Designing a nanobody against a 3-keto-disaccharide hydrolase domain-containing protein

How do you bind a surface that is already comfortable in water? Our target is a 3-keto-disaccharide hydrolase domain-containing protein from an unclassified Planctomycetota bacterium, and the site is a patch of strands and loops where positive and negative charges mingle with amides and tyrosine rings. A binder has to displace water from these groups and offer them something better.

The target sequence is: MPKDFSNQLTGKGSLGEWEVIKDDTAPSIPNVIAQTSQEYFGYHFSMAVNEKEIYDDFELAVKFKGVKGREDQGGGPVWRYQDADNYYIARANPLENNFRVYKVVNGNRLQMDSARLNVNGNEWHTIKIIARKVQIQCFYDGQPCLDVSDGTFQKGKIGLWTKADAVTYFDDLEVRPIE

The starting binder, a 126-residue nanobody, is: QVQLVESGGGPVEAGGSLRLSCAASGRTDLILTMAWFRQAPGKEREFLSVLSEDSPSPSIADSVKGRFTMSRDPAKITVYLQMNGLKPEDTAVYYCAATQAENWRLFGRPSFYDDWGQGTQVTVSS

Here is the predicted structure of the unmutated complex.
């Protein structure tokens, strides 16, 4: 478990396995944050949540590599996290070739929008979120992809997210508050 | 918006089989959960089966387990309900439902679903 992060789970099953490991392909060599558990259950969303700070409006970026998984192979950032049943998430999935933005409200995952695009597994990609009040803009590898309006959560913690048996590496998690 | 159209209903003799289809159109890329319900005269809508993005296989209501199965096409925009061993008690209007949400605790509730088809009548004679 990375420093200042807590292990969290939405849904069924055991907590994920979040570790700092070495990857020679890392954008910031050598260390990455990895979710390595392949425990497979329906409705199973593993998170590493940074407990140090709360953010309202911001630019949030993370790099990820989808390493393996049969049901899922992707992941993405969490923002305005209240608890394991209440947060926003955007994620890209190499197995589905899509980029989607969701909210989870009282454990109920609602898809707010979806884009079809090529997501190559075993490669590093960047997800960026710009959140200004109710406006949420999501970027994939520098391209604007999703733009939604939602007022459910106003502030909270940030984190990393995987689904099901996805093994996903993350690097360069960065947040810059917007005044 | 998502539009849903059921087909495949009709009269059938007891012990017979029917296969219902539900074709989705519109923003089908937003759908996370699709389900079958039925409503007999004077009764509330009854949950039968559901498929969701987070579940590898359908969930089937105990009342029809072993007789009904649910499946979907590879494009995930058409779902099917295969009904075998039909009984007069299975006479009802059968509905397809869809939502952009996933919650395994709520999939049996009609209020969980945003979009509904018009229904297809199944009538099982003795």

Nothing here is measured in a lab: the structures are computed, and so is every verdict on binding. Residues are numbered sequentially along each chain, without an antibody numbering scheme, and CDR1, CDR2 and CDR3 are the nanobody's binding loops. At each step, a script makes swaps in the best design so far, which we call the template.

Step 1. The binder's Pro56, in CDR2, rests against target Tyr40, while its Gln100, in CDR3, hydrogen-bonds to the backbone of target Gln111 through both main chain and side chain. What would you anticipate from Pro56Arg together with Gln100Glu? Prediction: a large decline in binding. The model cannot place this variant reliably, so there are no new contacts to read. Losing proline's rigidity or glutamine's hydrogen-bond donor could each matter, but the pair cannot tell us which. The starting design remains the template.

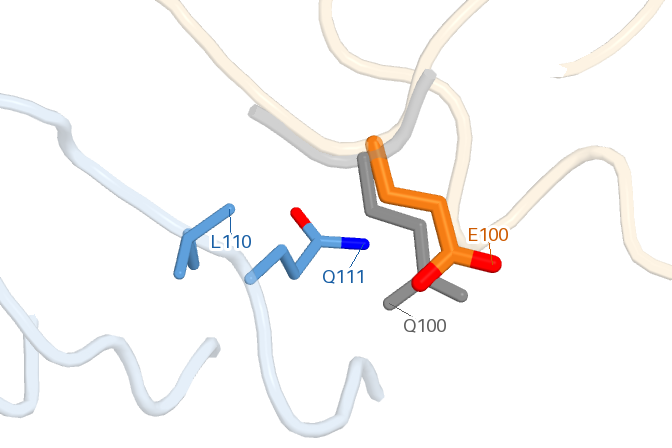
Gln100Glu near target Leu110 and Gln111, with the old side chain in gray, the new one in orange and the target's residues in blue. These views use one predicted model apiece and draw its polar contacts as dashes; the text counts only contacts that most of the models share.

Step 2. In CDR1, the backbone of Asp29 hydrogen-bonds to target Arg100 and Gln111. In CDR2, Asp54 lies against target Tyr43 and Phe45 and forms salt bridges with target Arg109 and Lys163. Should a variant with Asp29Thr and Asp54Thr bind worse than the template? Prediction: yes, far worse. No trustworthy binding arrangement emerges. Threonine has no charge to offer Arg109 and Lys163, which may be part of the cost, though the swap at 29 could matter as much.

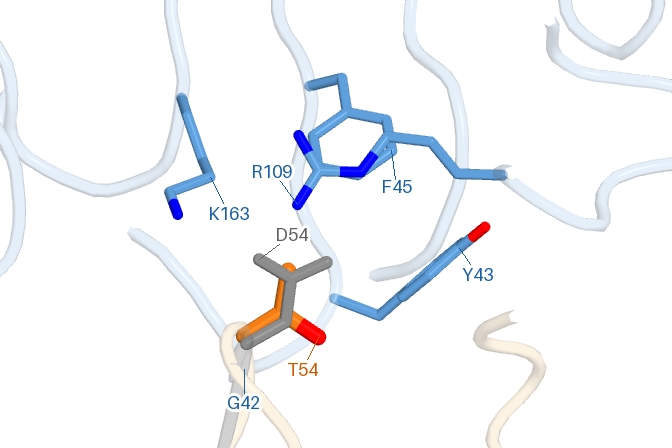
Asp54Thr with target Tyr43, Phe45, Arg109 and Lys163.

Step 3. Ala101, in CDR3, only grazes target Asn108, Arg109 and Leu110. Does Ala101Asp reduce binding? Prediction: yes, it does. The aspartate settles against Leu110. Elsewhere, binder Arg27 gains a hydrogen bond to the backbone of target Ser114, and binder Trp104 loses touch with target Lys12. The likely trouble is a carboxylate pressed against a greasy leucine, giving up water without gaining a salt bridge. Alanine stays.

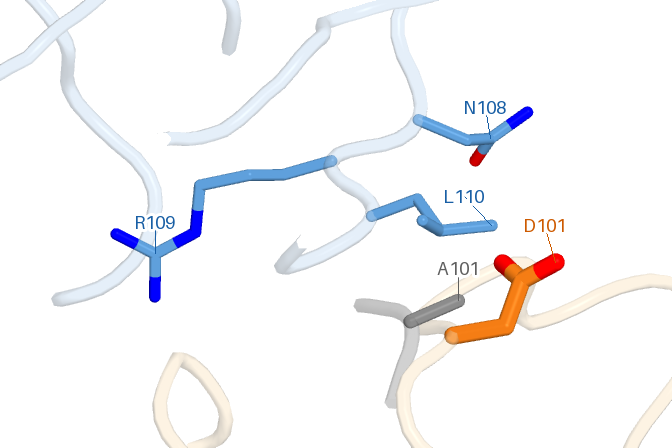
Ala101Asp beside target Asn108, Arg109 and Leu110.

Step 4. Arg27, in CDR1, forms a salt bridge with target Asp113. If you tried Arg27Lys, what would you expect? Prediction: a decline in binding. The lysine finds no lasting partner, although binder Asp29 picks up a salt bridge with target Arg116. Positive charge alone seems insufficient here. Arginine reaches slightly farther and meets a carboxylate with a broad, flat group of hydrogen-bond donors, which probably explains why it holds Asp113 when lysine does not.

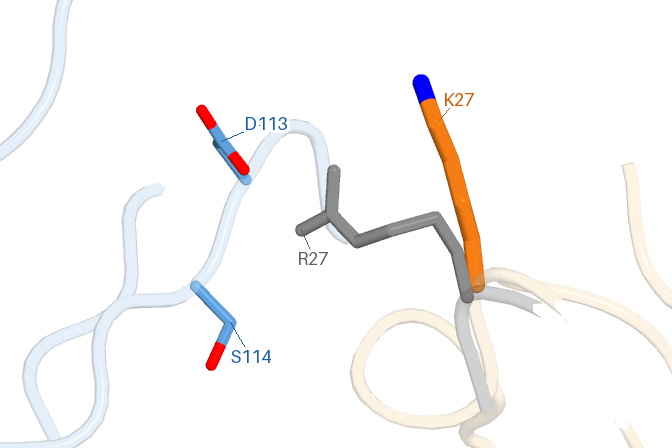
Arg27Lys near target Asp113 and Ser114.

Step 5. Leu32, in CDR1, nestles against target Tyr102 and Gln111. Is the Leu32Glu variant a weaker binder than the template? Prediction: yes, it is weaker. The glutamate keeps both neighbours, hydrogen-bonds to them, and adds salt bridges with target Arg100 and Arg109, so the contacts alone do not explain the result. One possibility is that burying a charge costs more than these bonds repay, especially as both arginines already have acidic partners in the starting binder. Leucine stays.

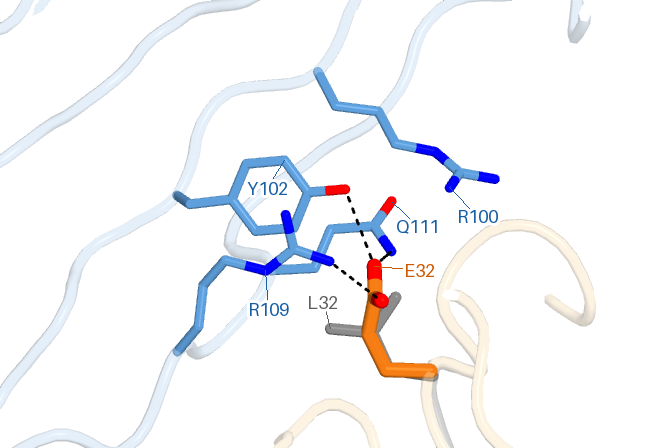
Leu32Glu among target Arg100, Tyr102, Arg109 and Gln111.

Step 6. In CDR1, Arg27 pairs with target Asp113, and the backbone of Asp29 bonds to target Arg100 and Gln111. Does combining Arg27Phe with Asp29Pro weaken binding? Prediction: yes, greatly. The model finds no convincing way to dock the variant. Phenylalanine cannot form a salt bridge, and proline restricts the backbone while removing its amide hydrogen. Either could unsettle the loop, and neither is carried forward.

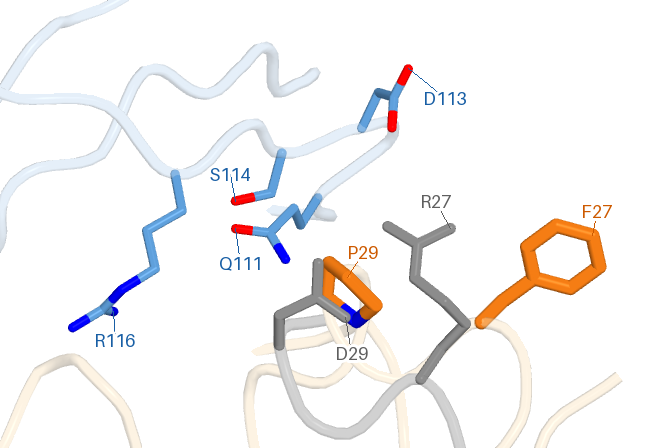
Asp29Pro and Arg27Phe near target Gln111, Asp113, Ser114 and Arg116.

Step 7. Asp29 reaches target Arg100 and Gln111 through its backbone, while Asp54 sits by target Tyr43 and Phe45 and pairs with Arg109 and Lys163. What outcome would you anticipate for Asp29Glu plus Asp54Ile? Prediction: a steep drop in binding. Glu29 keeps the bond to Gln111 and leans on target Ser114, but loses Arg100. Ile54 keeps the aromatic neighbours without the salt bridges, and binder Trp104 lets go of target Lys12. Hydrophobic contact may be a poor substitute for charge pairing at 54, but the blame cannot be divided between the swaps.

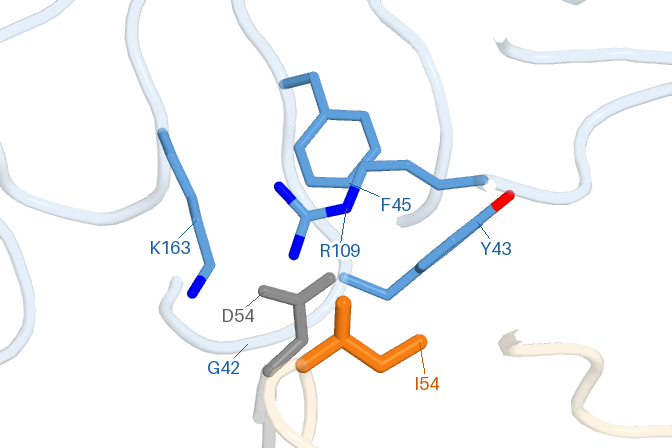
Asp54Ile with target Tyr43, Phe45, Arg109 and Lys163.

Step 8. Asp29 makes its backbone bonds to target Arg100 and Gln111, and Ala101 lightly brushes the target strand from Asn108 to Leu110. Should Asp29Asn with Ala101Pro bind worse than the template? Prediction: yes, much worse. The variant's position on the target is too uncertain to interpret. Asparagine keeps aspartate's shape but drops its charge, while proline might distort a stretch of CDR3 whose neighbouring residues pair with the target backbone. Both are plausible causes, and the template stands.

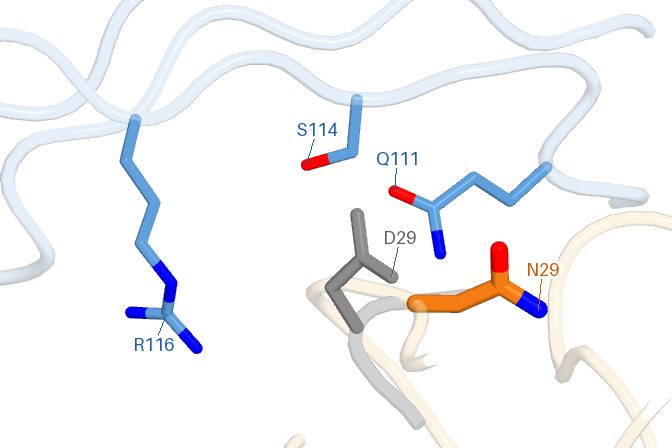
Asp29Asn, laid onto the earlier design's pose, near target Gln111, Ser114 and Arg116.

Step 9. The binder's Gln100 uses both its main chain and its side chain to hold the backbone of target Gln111. Does Gln100Glu by itself reduce binding? Prediction: yes, it reduces it. The main-chain pairing survives, but the side-chain bond disappears. Glutamine's amide can donate a hydrogen bond to a backbone carbonyl and a charged glutamate cannot, which probably accounts for the loss. The decline is milder than in step 1, suggesting that Pro56Arg adds harm of its own there.

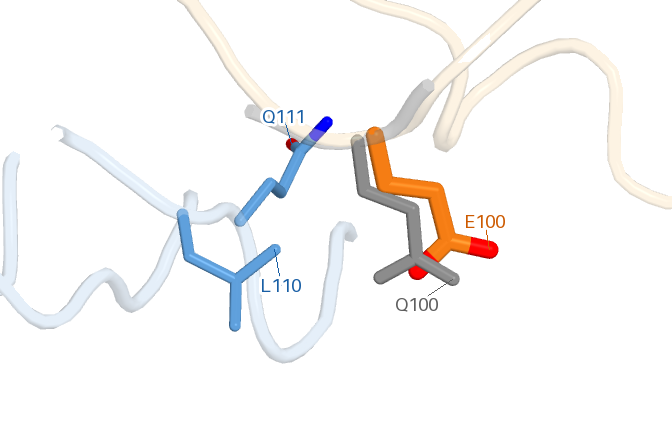
Gln100Glu beside target Leu110 and Gln111.

Step 10. Asp29's hydrogen bonds to target Arg100 and Gln111 come from its backbone. What would you expect from Asp29Thr alone? Prediction: a large decline in binding. Thr29 keeps Gln111 but loses Arg100, and the damage spreads along CDR1. Binder Arg27 loses its salt bridge with target Asp113, while binder Leu30 loses its backbone bond to Gln111 and its contact with Asp113. The aspartate side chain may therefore hold the loop in the shape these contacts need. This swap alone could account for the drop in step 2.

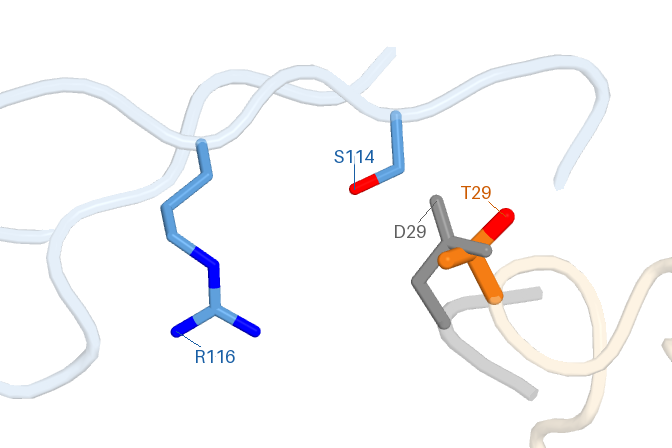
Asp29Thr near target Ser114 and Arg116.

Step 11. The template still has Asp29, bonded through its backbone to target Arg100 and Gln111. Would the Asp29Phe variant bind worse? Prediction: yes, far worse. The model settles on no dependable complex, so the contacts offer no explanation. A bulky ring could well disrupt a loop organised around a short acidic side chain. That reading also fits the threonine, proline, glutamate and asparagine variants, although the last three come only with a second swap.

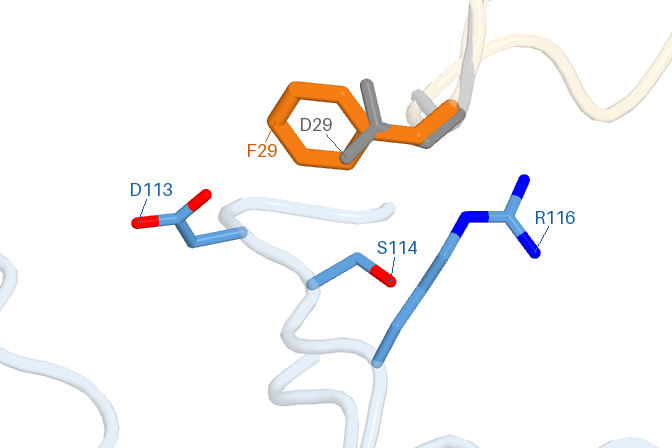
Asp29Phe, laid onto the earlier design's pose, near target Asp113, Ser114 and Arg116.

Step 12. Leu32 lies against target Tyr102 and Gln111. Does Leu32Gly reduce binding? Prediction: yes, binding weakens. Glycine makes no steady contact, and CDR1 loses the links from its Arg27 to target Asp113, its Asp29 to target Arg100 and its Leu30 backbone to target Gln111. Binder Ser55, Pro56 and Ala101 gain contacts with target Gly42, Glu71 and Asn108, respectively, without making up the difference. Taken with step 5, this suggests that leucine supplies uncharged bulk that helps seat the loop.

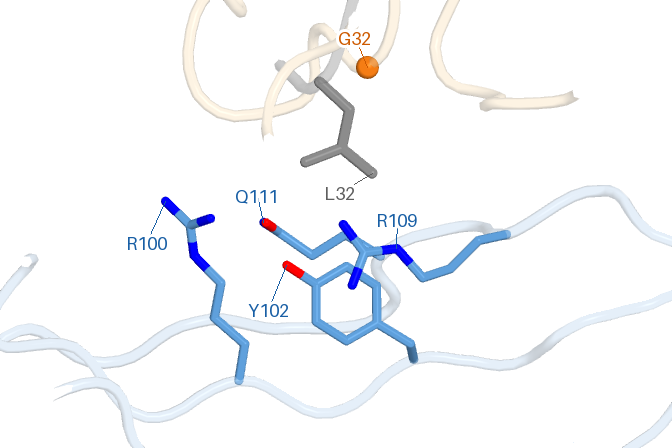
Leu32Gly near target Arg100, Tyr102, Arg109 and Gln111.

Step 13. In CDR3, Ala101 skims target Asn108, Arg109 and Leu110, while Glu102 holds target Arg109 by backbone pairing and a salt bridge. What would you anticipate from Ala101Ser together with Glu102Asp? Prediction: an improvement in binding. Ser101 only brushes Arg109 and Leu110. Asp102 preserves the hold on Arg109 and now also rests against target Tyr43, hydrogen-bonding to it through the binder's backbone. A shorter acid may let the loop sit closer, though neither swap is tested alone and the credit belongs to the pair. This variant becomes the template.

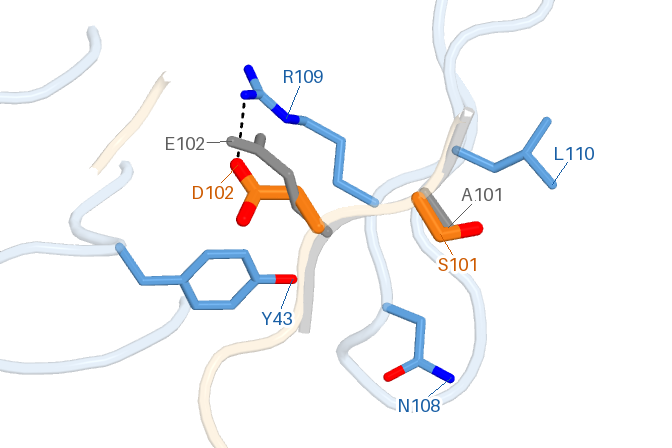
Glu102Asp and Ala101Ser with target Tyr43, Asn108, Arg109 and Leu110.

Step 14. Next along CDR3, Asn103 leans on target Asn108. Should Asn103Leu bind worse than the new template? Prediction: no, it should bind better. Leu103 touches both target Tyr43 and Asn108, and its backbone hydrogen-bonds to Asn108. Binder Ser101 also gains a hydrogen bond to Asn108. Leucine probably suits the tyrosine ring better than a polar amide does, and that fit may steady the loop for its polar bonds. The swap joins Ser101 and Asp102 in the template.

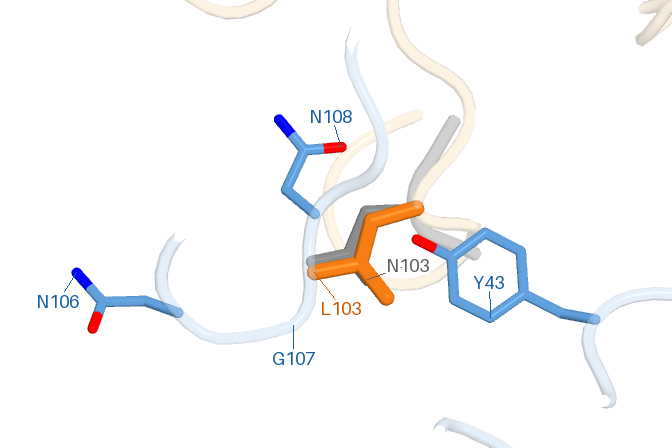
Asn103Leu with target Tyr43, Asn106, Gly107 and Asn108.

Step 15. In this template, Leu32 rests against target Gln111 alone. Does Leu32Gly reduce binding in this setting? Prediction: yes, sharply. Glycine again has no stable partner. In CDR3, Ser101 and Leu103 lose their hydrogen bonds to target Asn108, and Leu103 leaves target Tyr43. Binder Trp104 gains contact with target Gly11 and a bond to the backbone of target Gly107. That a CDR1 swap disturbs CDR3 suggests Leu32 helps position the whole binding face, so leucine stays.

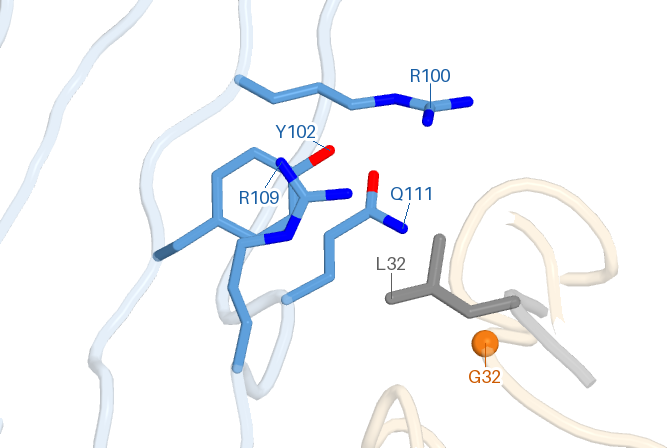
Leu32Gly shown with target Arg100, Tyr102, Arg109 and Gln111.

The best design overall comes from step 14 and carries Ala101Ser, Glu102Asp and Asn103Leu. It is predicted to bind far better than the start, with a confidently modelled interface.

Its sequence is: QVQLVESGGGPVEAGGSLRLSCAASGRTDLILTMAWFRQAPGKEREFLSVLSEDSPSPSIADSVKGRFTMSRDPAKITVYLQMNGLKPEDTAVYYCAATQSDLWRLFGRPSFYDDWGQGTQVTVSS

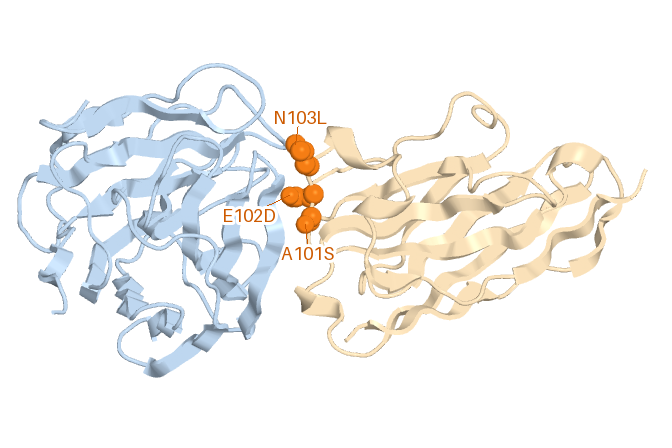
The whole final complex, with the target in pale blue, the binder in pale orange and the side chains that differ from the start as orange spheres.

So what does this target want? The predictions favor a binder that follows the target strand from Asn108 to Asp113, combining backbone hydrogen bonds with well-placed charges. In CDR1, that means arginine at 27 for target Asp113, aspartate at 29, apparently to shape the loop, and leucines at 30 and 32 against target Gln111. In CDR2, Glu53 pairs with target Arg100 and Asp54 with target Arg109 and Lys163, though neither position is tested alone.

In CDR3, the predictions favor a hydrogen-bond-donating glutamine at 100, a small neutral residue at 101, a short acid at 102 for target Arg109, and leucine at 103 against target Tyr43 and Asn108. Trp104, never swapped, rests on target Lys12 and Tyr43. They argue against replacing Asp29, trading Arg27 for lysine, stripping the side chain from 32, or putting an acid at binder positions 32, 100 or 101, even where it appears to make new salt bridges.